# Reading an Interface: A Minibinder on the Kinase RsbW

The target is the serine/threonine-protein kinase RsbW from Ilumatobacter, possibly a single domain of it; the binder is a minibinder of 63 residues.

Target sequence: MRYLARVAEHVDIEIPLHTRHASTVRAVAAAVCADLGFSVDAIDDLRLGVNEAVALLSDVDAGPEARLKITFEAGEGAVTVRCSRRGVDEEPHADDIDVLAKRILDAVVDEYGIAGGVFTVVKRVAPTS

Starting binder sequence: GNWKLLVVPDEESIIKHEDPEDYIVFIILINEDDPFDRIIVRVSRRKFDLLLRVMEDALEELN

Predicted structure:
């Protein structure tokens, strides 16, 4: 395995809080993984994990200036995705992740949780082939 | 729908441990009549072309 970077690479995306653009976020997740040695199945797993975070955080009733901010950090053999709301007072809490979402996340990502208003998912790169 | 692309300087990069000149910020204005319907992206220069193409494709699927 080759050491990939001194500094982690980031992609930041900010969209309206409603889910109209969620497919764009999932496409970005796949693009972030494209040159990191992820298997096709691992990329699909990360996309499923990101979908759960976006679905929980999205709010179709949110005002027009409310945002969903997503940061993809690639480094040290993993991709970390951090999702948070902007322009609203309500913060998500760990108890907001329902039983079905937990079962999906347990199956598809290596780590997940909500802390400080930020929904985080982590997917590790598969071993070098 | 007609969307527009704006490229702007990245002034937020120091806290992300990256040189600000290594990153591009771009804004996709989905509808000129709704300034809130926009997507803001910060991406490395090396991934800019790939990410822009991926996002263009995803936006065409929605429209």

Every structure and every binding outcome below is calculated, not measured in a laboratory.

The site on the target has two main faces. One is a strand running from Glu9 to Pro16, where acidic residues (Glu9, Asp12, Glu14) alternate with greasy ones (Val11, Ile13, Ile15). The other is a helix whose exposed side offers small residues: Thr24, Ala27, Val28, Ala31 and Val32. His21 sits in a loop between them, and Arg67 and Glu65 lie at the far edge.

The starting binder lays its strand 3 (Arg38 to Ser44) along the target's strand. Its Arg42 forms a salt bridge with the target's Asp12, and its Ile39 rests against Ile13, Ile15 and His21. Binder helix 2 covers the target's helix with Leu50, Leu51, Val54 and Met55. In the loop before strand 3, Phe36 lies against Pro64 and Glu65, and Asp37 pairs with Arg20.

Each mutant below is compared with the best design so far, which at first is the starting binder.

## 1. K16V

Lys16 sits in binder helix 1, at the fringe of the interface, with only a faint contact to the target's Asp12. How does K16V change affinity for the target?

It probably lowers it: the mutant is predicted to bind worse, and the starting binder remains the best design so far. Val16 has no lasting contact with the target. Lysine's positive charge may have been mildly useful near the acidic Asp12, though so slight a contact explains little.

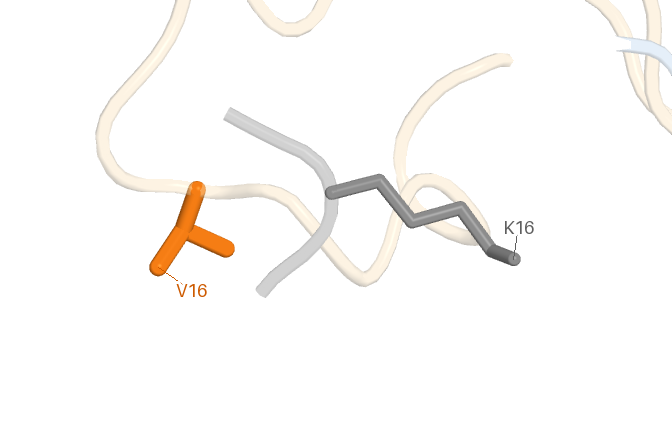
Close-up of K16V, with the old side chain in gray and the new one in orange; the old binder is laid onto the new pose, and no target residue is close enough to be drawn in blue. These views use one predicted model apiece and draw its polar contacts as dashes; the discussion ignores those that don't recur across predictions.

## 2. V43T

Val43 is in binder strand 3, just within reach of the target's His10 and Val11. Evaluate V43T: better binder, worse binder, or equivalent?

Equivalent, by prediction, so the change is not kept. Thr43 rests against Val11, and Leu51 of the binder gains a contact with Val11 too. Threonine and valine are close in size, which probably lets one stand in for the other at this edge.

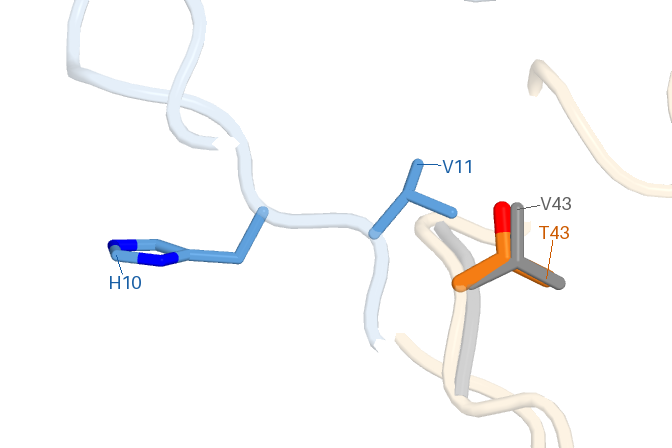
Close-up of V43T with the target's His10 and Val11.

## 3. I40T

Ile40, in the middle of binder strand 3, pairs backbone to backbone with the target's Glu14 and also lays its side chain against that residue. Does I40T do anything to binding at all?

Not really; the predicted effect is neutral, and the best design so far is unchanged. Thr40 keeps the backbone pairing and loses the side-chain contact. The likely reading is that the backbone does most of the work here, since a greasy side chain gains little beside a charged glutamate.

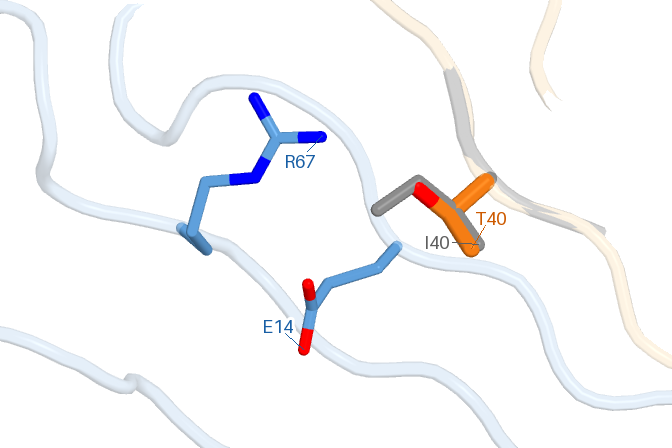
Close-up of I40T with the target's Glu14 and Arg67.

## 4. L50Q

Leu50 is in binder helix 2, where it covers the target's Ala31. State whether L50Q is favourable or unfavourable for binding.

Neither; it looks neutral in the computation, and the change is not carried forward. Gln50 only grazes Ala31, Ala34 and Asp35. Elsewhere, Tyr23 loses its hydrogen bond to the backbone of His10 and Arg46 its salt bridge with Asp35, while Leu51 gains Val11. Glutamine is polar but uncharged, so it can probably sit at the rim of this surface at little cost.

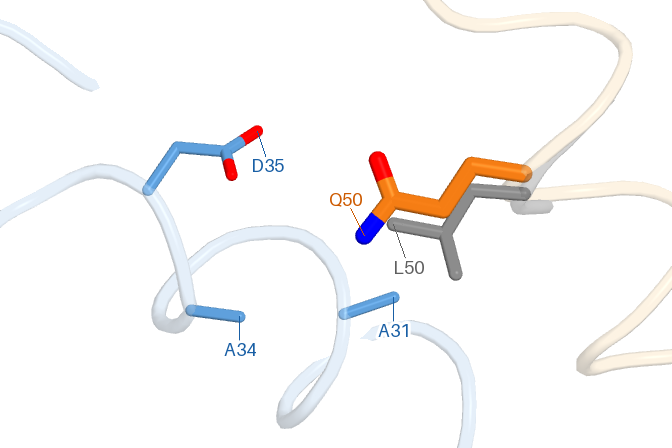
Close-up of L50Q with the target's Ala31, Ala34 and Asp35.

## 5. E18V

Glu18 lies in a binder loop, making slight contact with the target's His10. Does E18V strengthen how the binder holds onto the target?

No, predicted binding stays roughly where it was, and the best design so far stands. Val18 makes no steady contact. Nearby, the binder's Glu12 now forms a salt bridge with Lys69 but also comes close to Asp12, which carries the same charge. Position 18 probably sits too far out for its side chain to matter much.

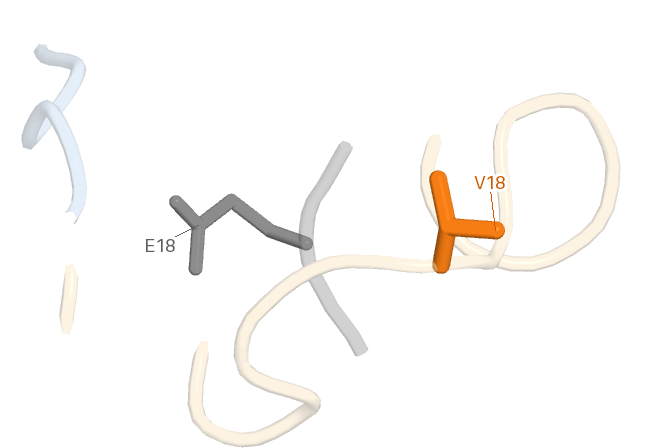
Close-up of E18V, with the old binder laid onto the new pose; no target residue is close enough to be drawn.

## 6. I39M

Ile39, in binder strand 3, fills the space between the target's Ile13, Ile15 and His21. How does I39M change affinity for the target?

It probably raises it: the mutant is predicted to be better, and it becomes the best design so far, with Met39 carried forward. Met39 still covers Ile15 and His21 but no longer Ile13. Leu51 gains Val11 and Val54 gains Val28, while Asp37 loses its hydrogen bond to His21. The contacts move in both directions and don't clearly explain the gain.

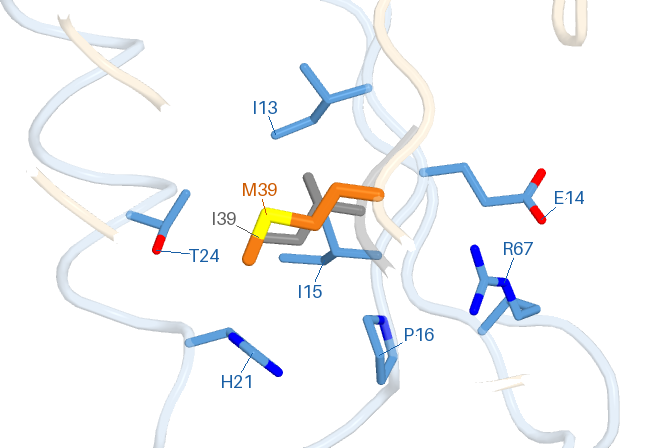
Close-up of I39M with the target's Ile13, Glu14, Ile15, Pro16, His21, Thr24 and Arg67.

## 7. L50R

Leu50 returns, still lying against the target's Ala31 from binder helix 2. Evaluate L50R: better binder, worse binder, or equivalent?

Worse binder, by prediction, and the Met39 design remains the best so far. Arg50 finds no steady partner on the target. Arg46 loses its salt bridge with Asp35, and Lys47 its hydrogen bond to the backbone of Val32. Unlike the neutral glutamine tried earlier, arginine brings a full charge to a surface of small, greasy residues, a likely reason for the different result.

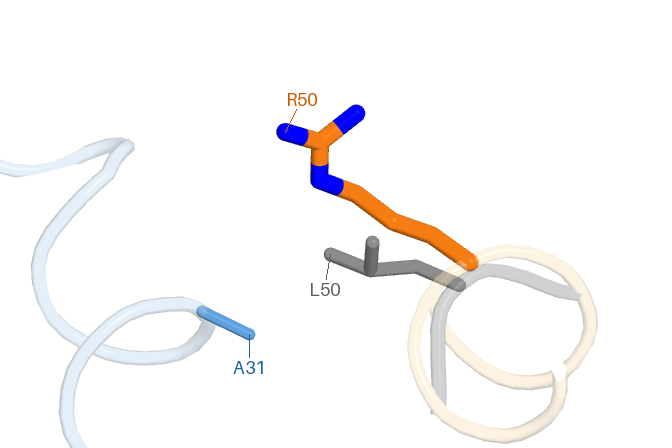
Close-up of L50R with the target's Ala31.

## 8. I15W/E18Y/I30M

Three changes come together. Ile15 in binder helix 1 and Glu18 in the following loop have no steady contact with the target, and Ile30 in strand 2 only skims His21. Does I15W/E18Y/I30M do anything to binding at all?

Not really; the set is predicted to be neutral, and none of it is kept. None of the three new side chains settles against the target. Around them, Trp3 gains contact with His21 while Tyr23 loses His10. Larger side chains probably add little where they have no target surface to cover.

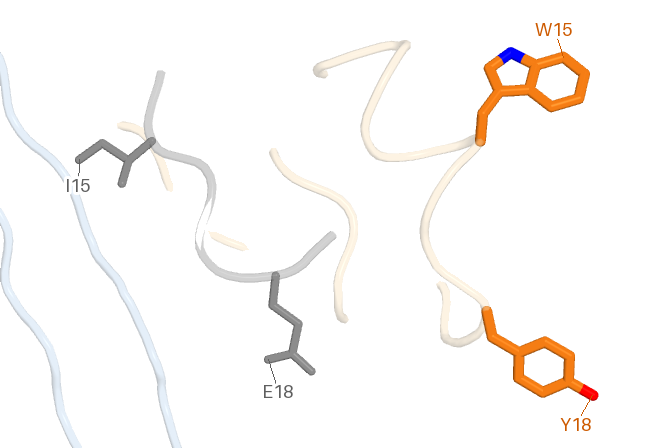
Close-up of I15W and E18Y, with the old binder laid onto the new pose; no target residue is close enough to be drawn.

## 9. E61R

Glu61 is near the end of binder helix 2, with just a passing contact to the target's Ser23. State whether E61R is favourable or unfavourable for binding.

Favourable: the mutant is predicted to bind better, and Arg61 joins Met39 in the best design so far. Arg61 lies lightly near Ser23 and Thr24. Trp3 now rests against His21 and Asp37 hydrogen-bonds to it, whereas Tyr23 loses His10. Swapping a negative charge for a positive one may suit a site with several acidic residues, but no new salt bridge appears to confirm this.

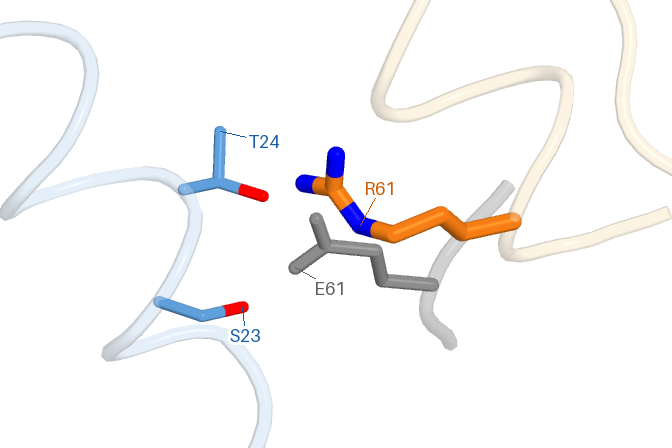
Close-up of E61R with the target's Ser23 and Thr24.

## 10. R38W/M39Q/V41Y

All three positions are in binder strand 3. The backbone of Arg38 hydrogen-bonds to the target's Arg67, and its side chain lies against that same, like-charged residue. Met39 covers Ile15, His21 and Thr24, and Val41 covers Ile13. Does R38W/M39Q/V41Y strengthen how the binder holds onto the target?

No, predicted binding gets far weaker, and the best design so far is retained. The model finds no dependable placement for this mutant, so its new contacts can't be read. Polar Gln39 may be a poor match for the greasy surface that Met39 covered, but nothing here separates the three changes.

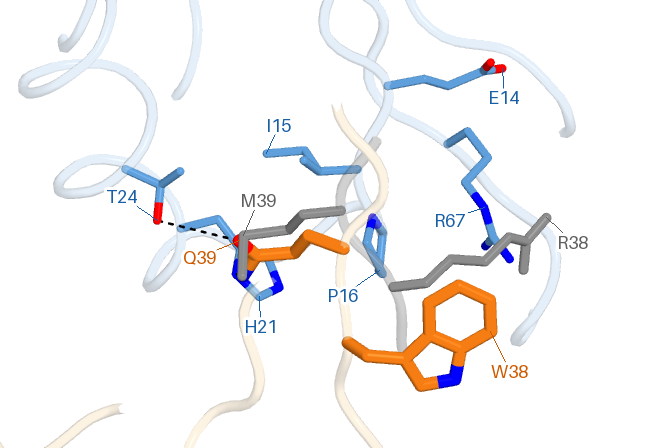
Close-up of R38W and M39Q with the target's Glu14, Ile15, Pro16, His21, Thr24 and Arg67.

## 11. D34F/D37N/R46E

Asp34, in a binder loop, has no steady contact. Asp37, in the same loop, forms a salt bridge with the target's Arg20 and a hydrogen bond to His21. Arg46, in helix 2, forms a salt bridge with Glu9. How does D34F/D37N/R46E change affinity for the target?

It probably lowers it by a large margin, so all three changes are dropped. Phe34 and Glu46 find no steady partner, and Asn37 just brushes Pro16. Two charge pairs vanish together, which likely contributes, though their shares can't be told apart.

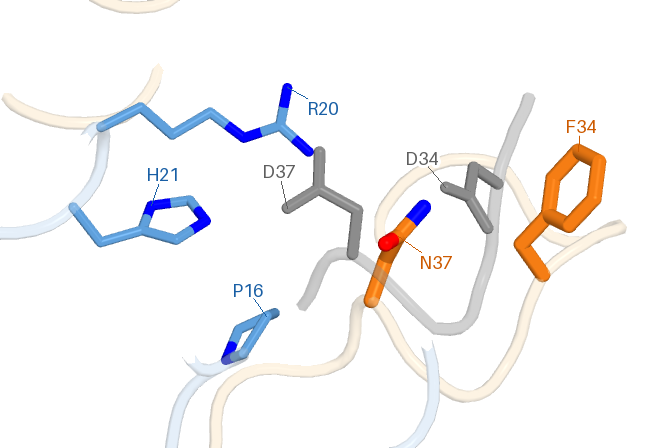
Close-up of D37N and D34F with the target's Pro16, Arg20 and His21.

## 12. F36Y/R42Q/L50I

Phe36 lies against the target's Pro64 and Glu65, and its backbone hydrogen-bonds to Arg67. Arg42 pairs with Asp12 through both its backbone and a salt bridge. Leu50 covers Ala31. Evaluate F36Y/R42Q/L50I: better binder, worse binder, or equivalent?

Worse binder, and by a wide predicted margin; the best design so far is unchanged. Tyr36 keeps every contact of Phe36. Gln42 keeps the backbone pairing and a hydrogen bond to Asp12 but has no charge to offer it, and Ile50 hardly reaches Ala31. The lost salt bridge is a plausible cause, but this mutant alone doesn't isolate it.

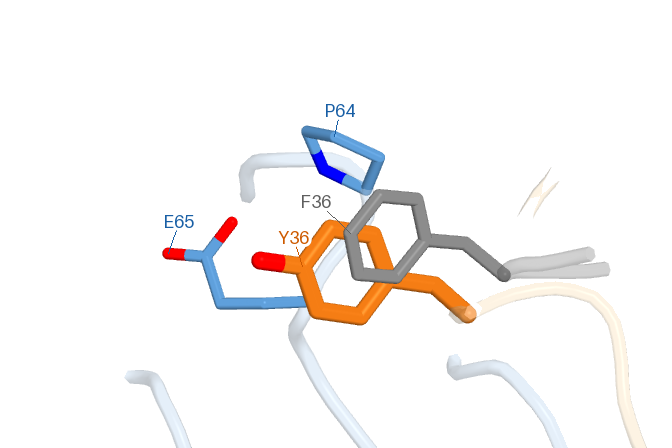
Close-up of F36Y with the target's Pro64 and Glu65.

## 13. L51E

Leu51, in binder helix 2, nestles against the target's Val11, Val28 and Ala31. Does L51E do anything to binding at all?

Yes, it is predicted to weaken it, and Leu51 stays. Glu51 still touches Val28 and its side chain hydrogen-bonds to the backbone of Val32, but Val11 and Ala31 are lost. A charged side chain is probably a poor match for this greasy pocket, and one hydrogen bond doesn't seem to make up for it.

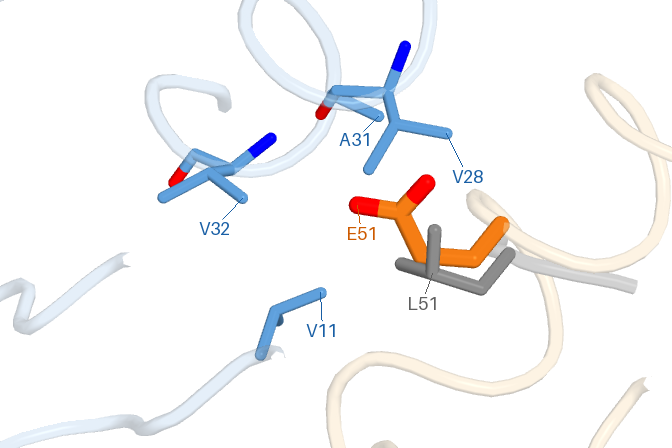
Close-up of L51E with the target's Val11, Val28, Ala31 and Val32.

## 14. M39I/L50A/R61E

Met39 covers the target's Ile15, His21 and Thr24; Leu50 covers Ala31; Arg61 lies lightly near Ser23 and Thr24. Two of these changes, M39I and R61E, restore starting residues. State whether M39I/L50A/R61E is favourable or unfavourable for binding.

Unfavourable, strongly so in the prediction, and nothing is carried forward. Ile39 keeps Ile15 and His21, while Ala50 and Glu61 have no steady contact. Undoing the earlier charge swap at position 61 may account for part of the loss, but the three changes can't be separated.

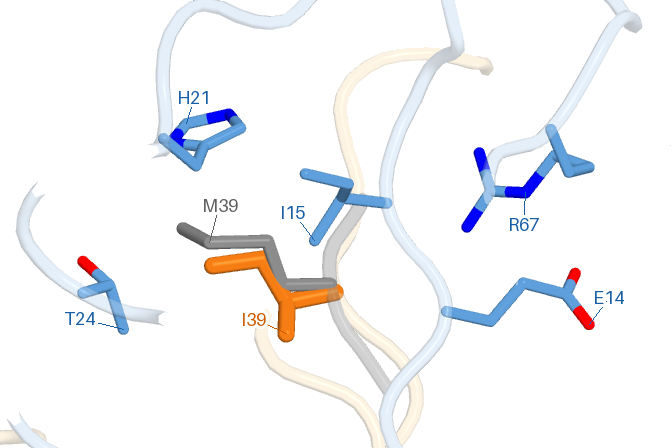
Close-up of M39I with the target's Glu14, Ile15, His21, Thr24 and Arg67.

## 15. M39L/M55Q/R61Q

Met39 and Arg61 are as before, and Met55, in binder helix 2, rests against the target's Thr24. Does M39L/M55Q/R61Q strengthen how the binder holds onto the target?

No, binding is predicted to become far weaker, and the best design so far holds. The computed pose is too uncertain to yield new contacts. Both glutamines are uncharged and polar, so the mutant loses a greasy side chain at 55 and a positive charge at 61; either could matter, and neither is isolated.

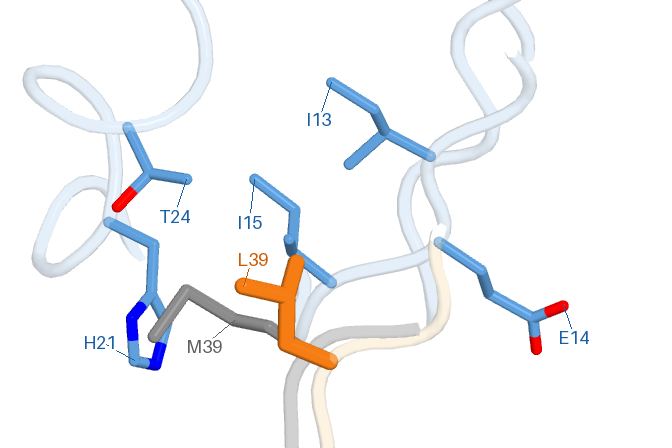
Close-up of M39L with the target's Ile13, Glu14, Ile15, His21 and Thr24.

## 16. F36Y

Phe36 comes up again, now by itself, with its ring against the target's Pro64 and Glu65 and its backbone hydrogen-bonded to Arg67. How does F36Y change affinity for the target?

It probably leaves it unchanged, so Phe36 remains for now. Tyr36 makes the same contacts. Both residues have an aromatic ring of the same size, which likely explains the tie. It also suggests that the heavy loss with F36Y/R42Q/L50I came mainly from the other two changes.

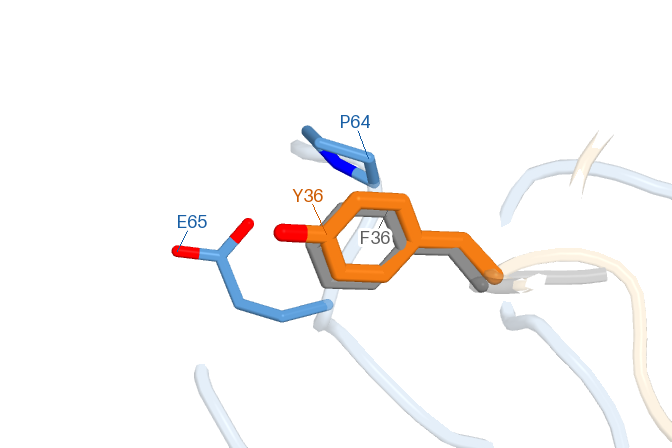
Close-up of F36Y with the target's Pro64 and Glu65.

## 17. D37P

Asp37 forms its salt bridge with the target's Arg20 and its hydrogen bond to His21. Evaluate D37P: better binder, worse binder, or equivalent?

Worse binder, by a large predicted margin, and Asp37 is retained. Pro37 has only a glancing contact with Arg67. Its side chain has neither charge nor hydrogen-bonding ability, so both of aspartate's interactions disappear, the likely cause of the loss.

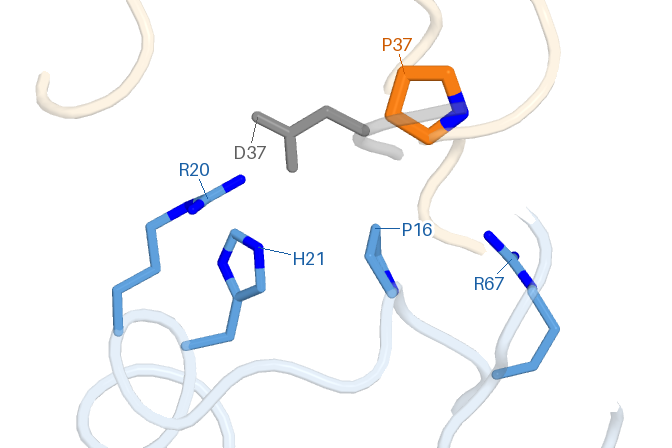
Close-up of D37P with the target's Pro16, Arg20, His21 and Arg67.

## 18. W3S

Trp3, in binder strand 1, lies against the target's His21. Does W3S do anything to binding at all?

Yes, it is predicted to weaken it greatly, so Trp3 stays. Ser3 doesn't reach the target. Asp37 also loses its hydrogen bond to His21, and Leu51 its contact with Val11. Serine is probably too small to replace the broad aromatic surface that tryptophan gives His21.

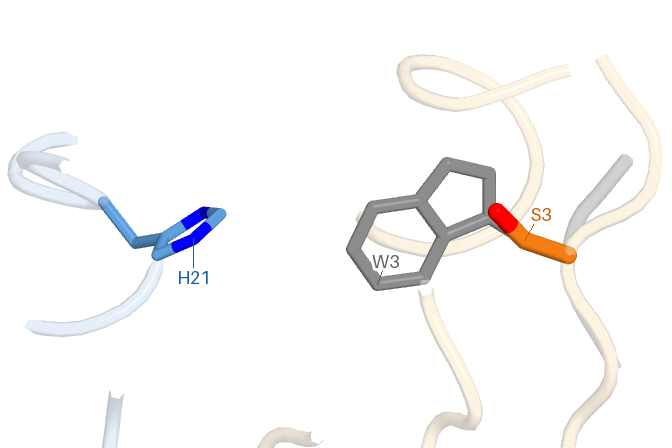
Close-up of W3S with the target's His21.

## 19. F36Y/R38V/M39I

Phe36 has its usual contacts with the target's Pro64, Glu65 and Arg67. Arg38 bonds to Arg67 through its backbone while its side chain crowds that like-charged residue. Met39 covers Ile15, His21 and Thr24. State whether F36Y/R38V/M39I is favourable or unfavourable for binding.

Favourable: the mutant is predicted to bind better, and all three changes are carried forward. Tyr36 keeps its contacts, Val38 keeps the backbone bond, and Ile39 touches Ile13, Ile15 and His21. Removing a positive charge beside Arg67 is a plausible source of the gain, but R38V is never tested alone.

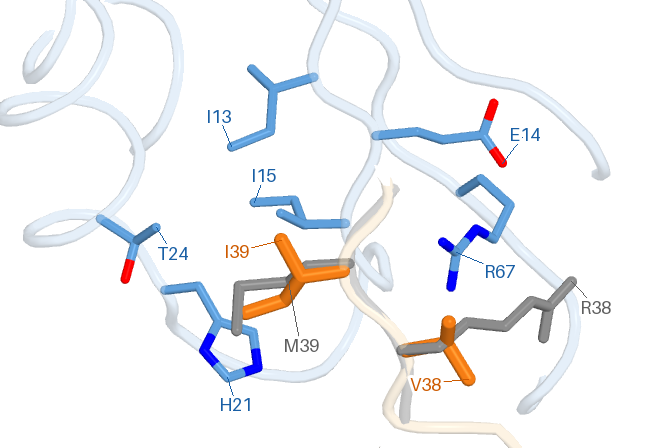
Close-up of M39I and R38V with the target's Ile13, Glu14, Ile15, His21, Thr24 and Arg67.

## The final design

This last mutant is the best design overall, and it is predicted to bind far better than the starting binder. It differs from the start by F36Y, R38V and E61R; position 39 is isoleucine once more.

Final binder sequence: GNWKLLVVPDEESIIKHEDPEDYIVFIILINEDDPYDVIIVRVSRRKFDLLLRVMEDALERLN

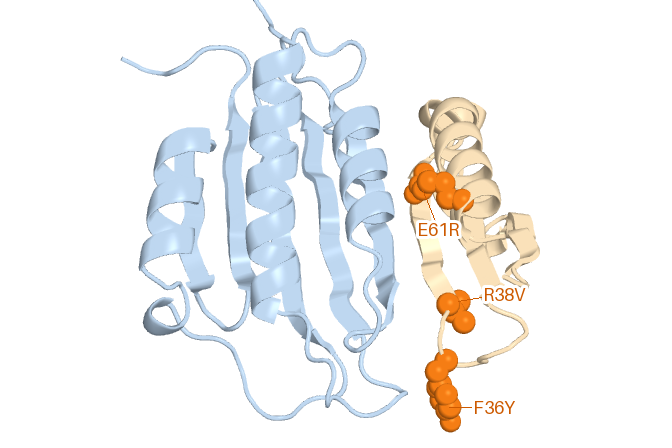
The whole final complex, target in pale blue and binder in pale orange, with the side chains that differ from the start shown as orange spheres.

## What this target wants from a binder

Along the target's strand, the predictions favor a binder strand that pairs through its backbone and places charges opposite the acidic residues. Arg42 faces Asp12 and Arg46 faces Glu9; both were changed only in sets that fared far worse, so their individual weight is likely but unproven. Position 40 seems to need little more than its backbone, since threonine serves as well as isoleucine.

Around His21, the predictions favor a large aromatic residue at position 3 and an acid at 37; W3S and D37P, each tested alone, were both very costly. Position 39 suits a greasy side chain, but the choice between isoleucine and methionine is unsettled: methionine helped in the starting binder, yet isoleucine returned in the best design.

At the Arg67 edge, an aromatic ring at 36 works as either phenylalanine or tyrosine. Position 38 appears better without a positive charge, though that rests on a combined mutant.

Against the target's helix, the predictions favor a greasy residue at 51 and disfavor a charge there. Position 50 tolerates glutamine but not arginine. At 61, arginine is preferred to glutamate.

The general warnings are to avoid putting charge against the greasy helix surface, giving up the charge pairs, or shrinking the aromatic contact with His21. Changes at the fringe, such as those at 18 and 43, mostly do little, but K16V shows that a position with hardly any visible contact can still matter in the prediction.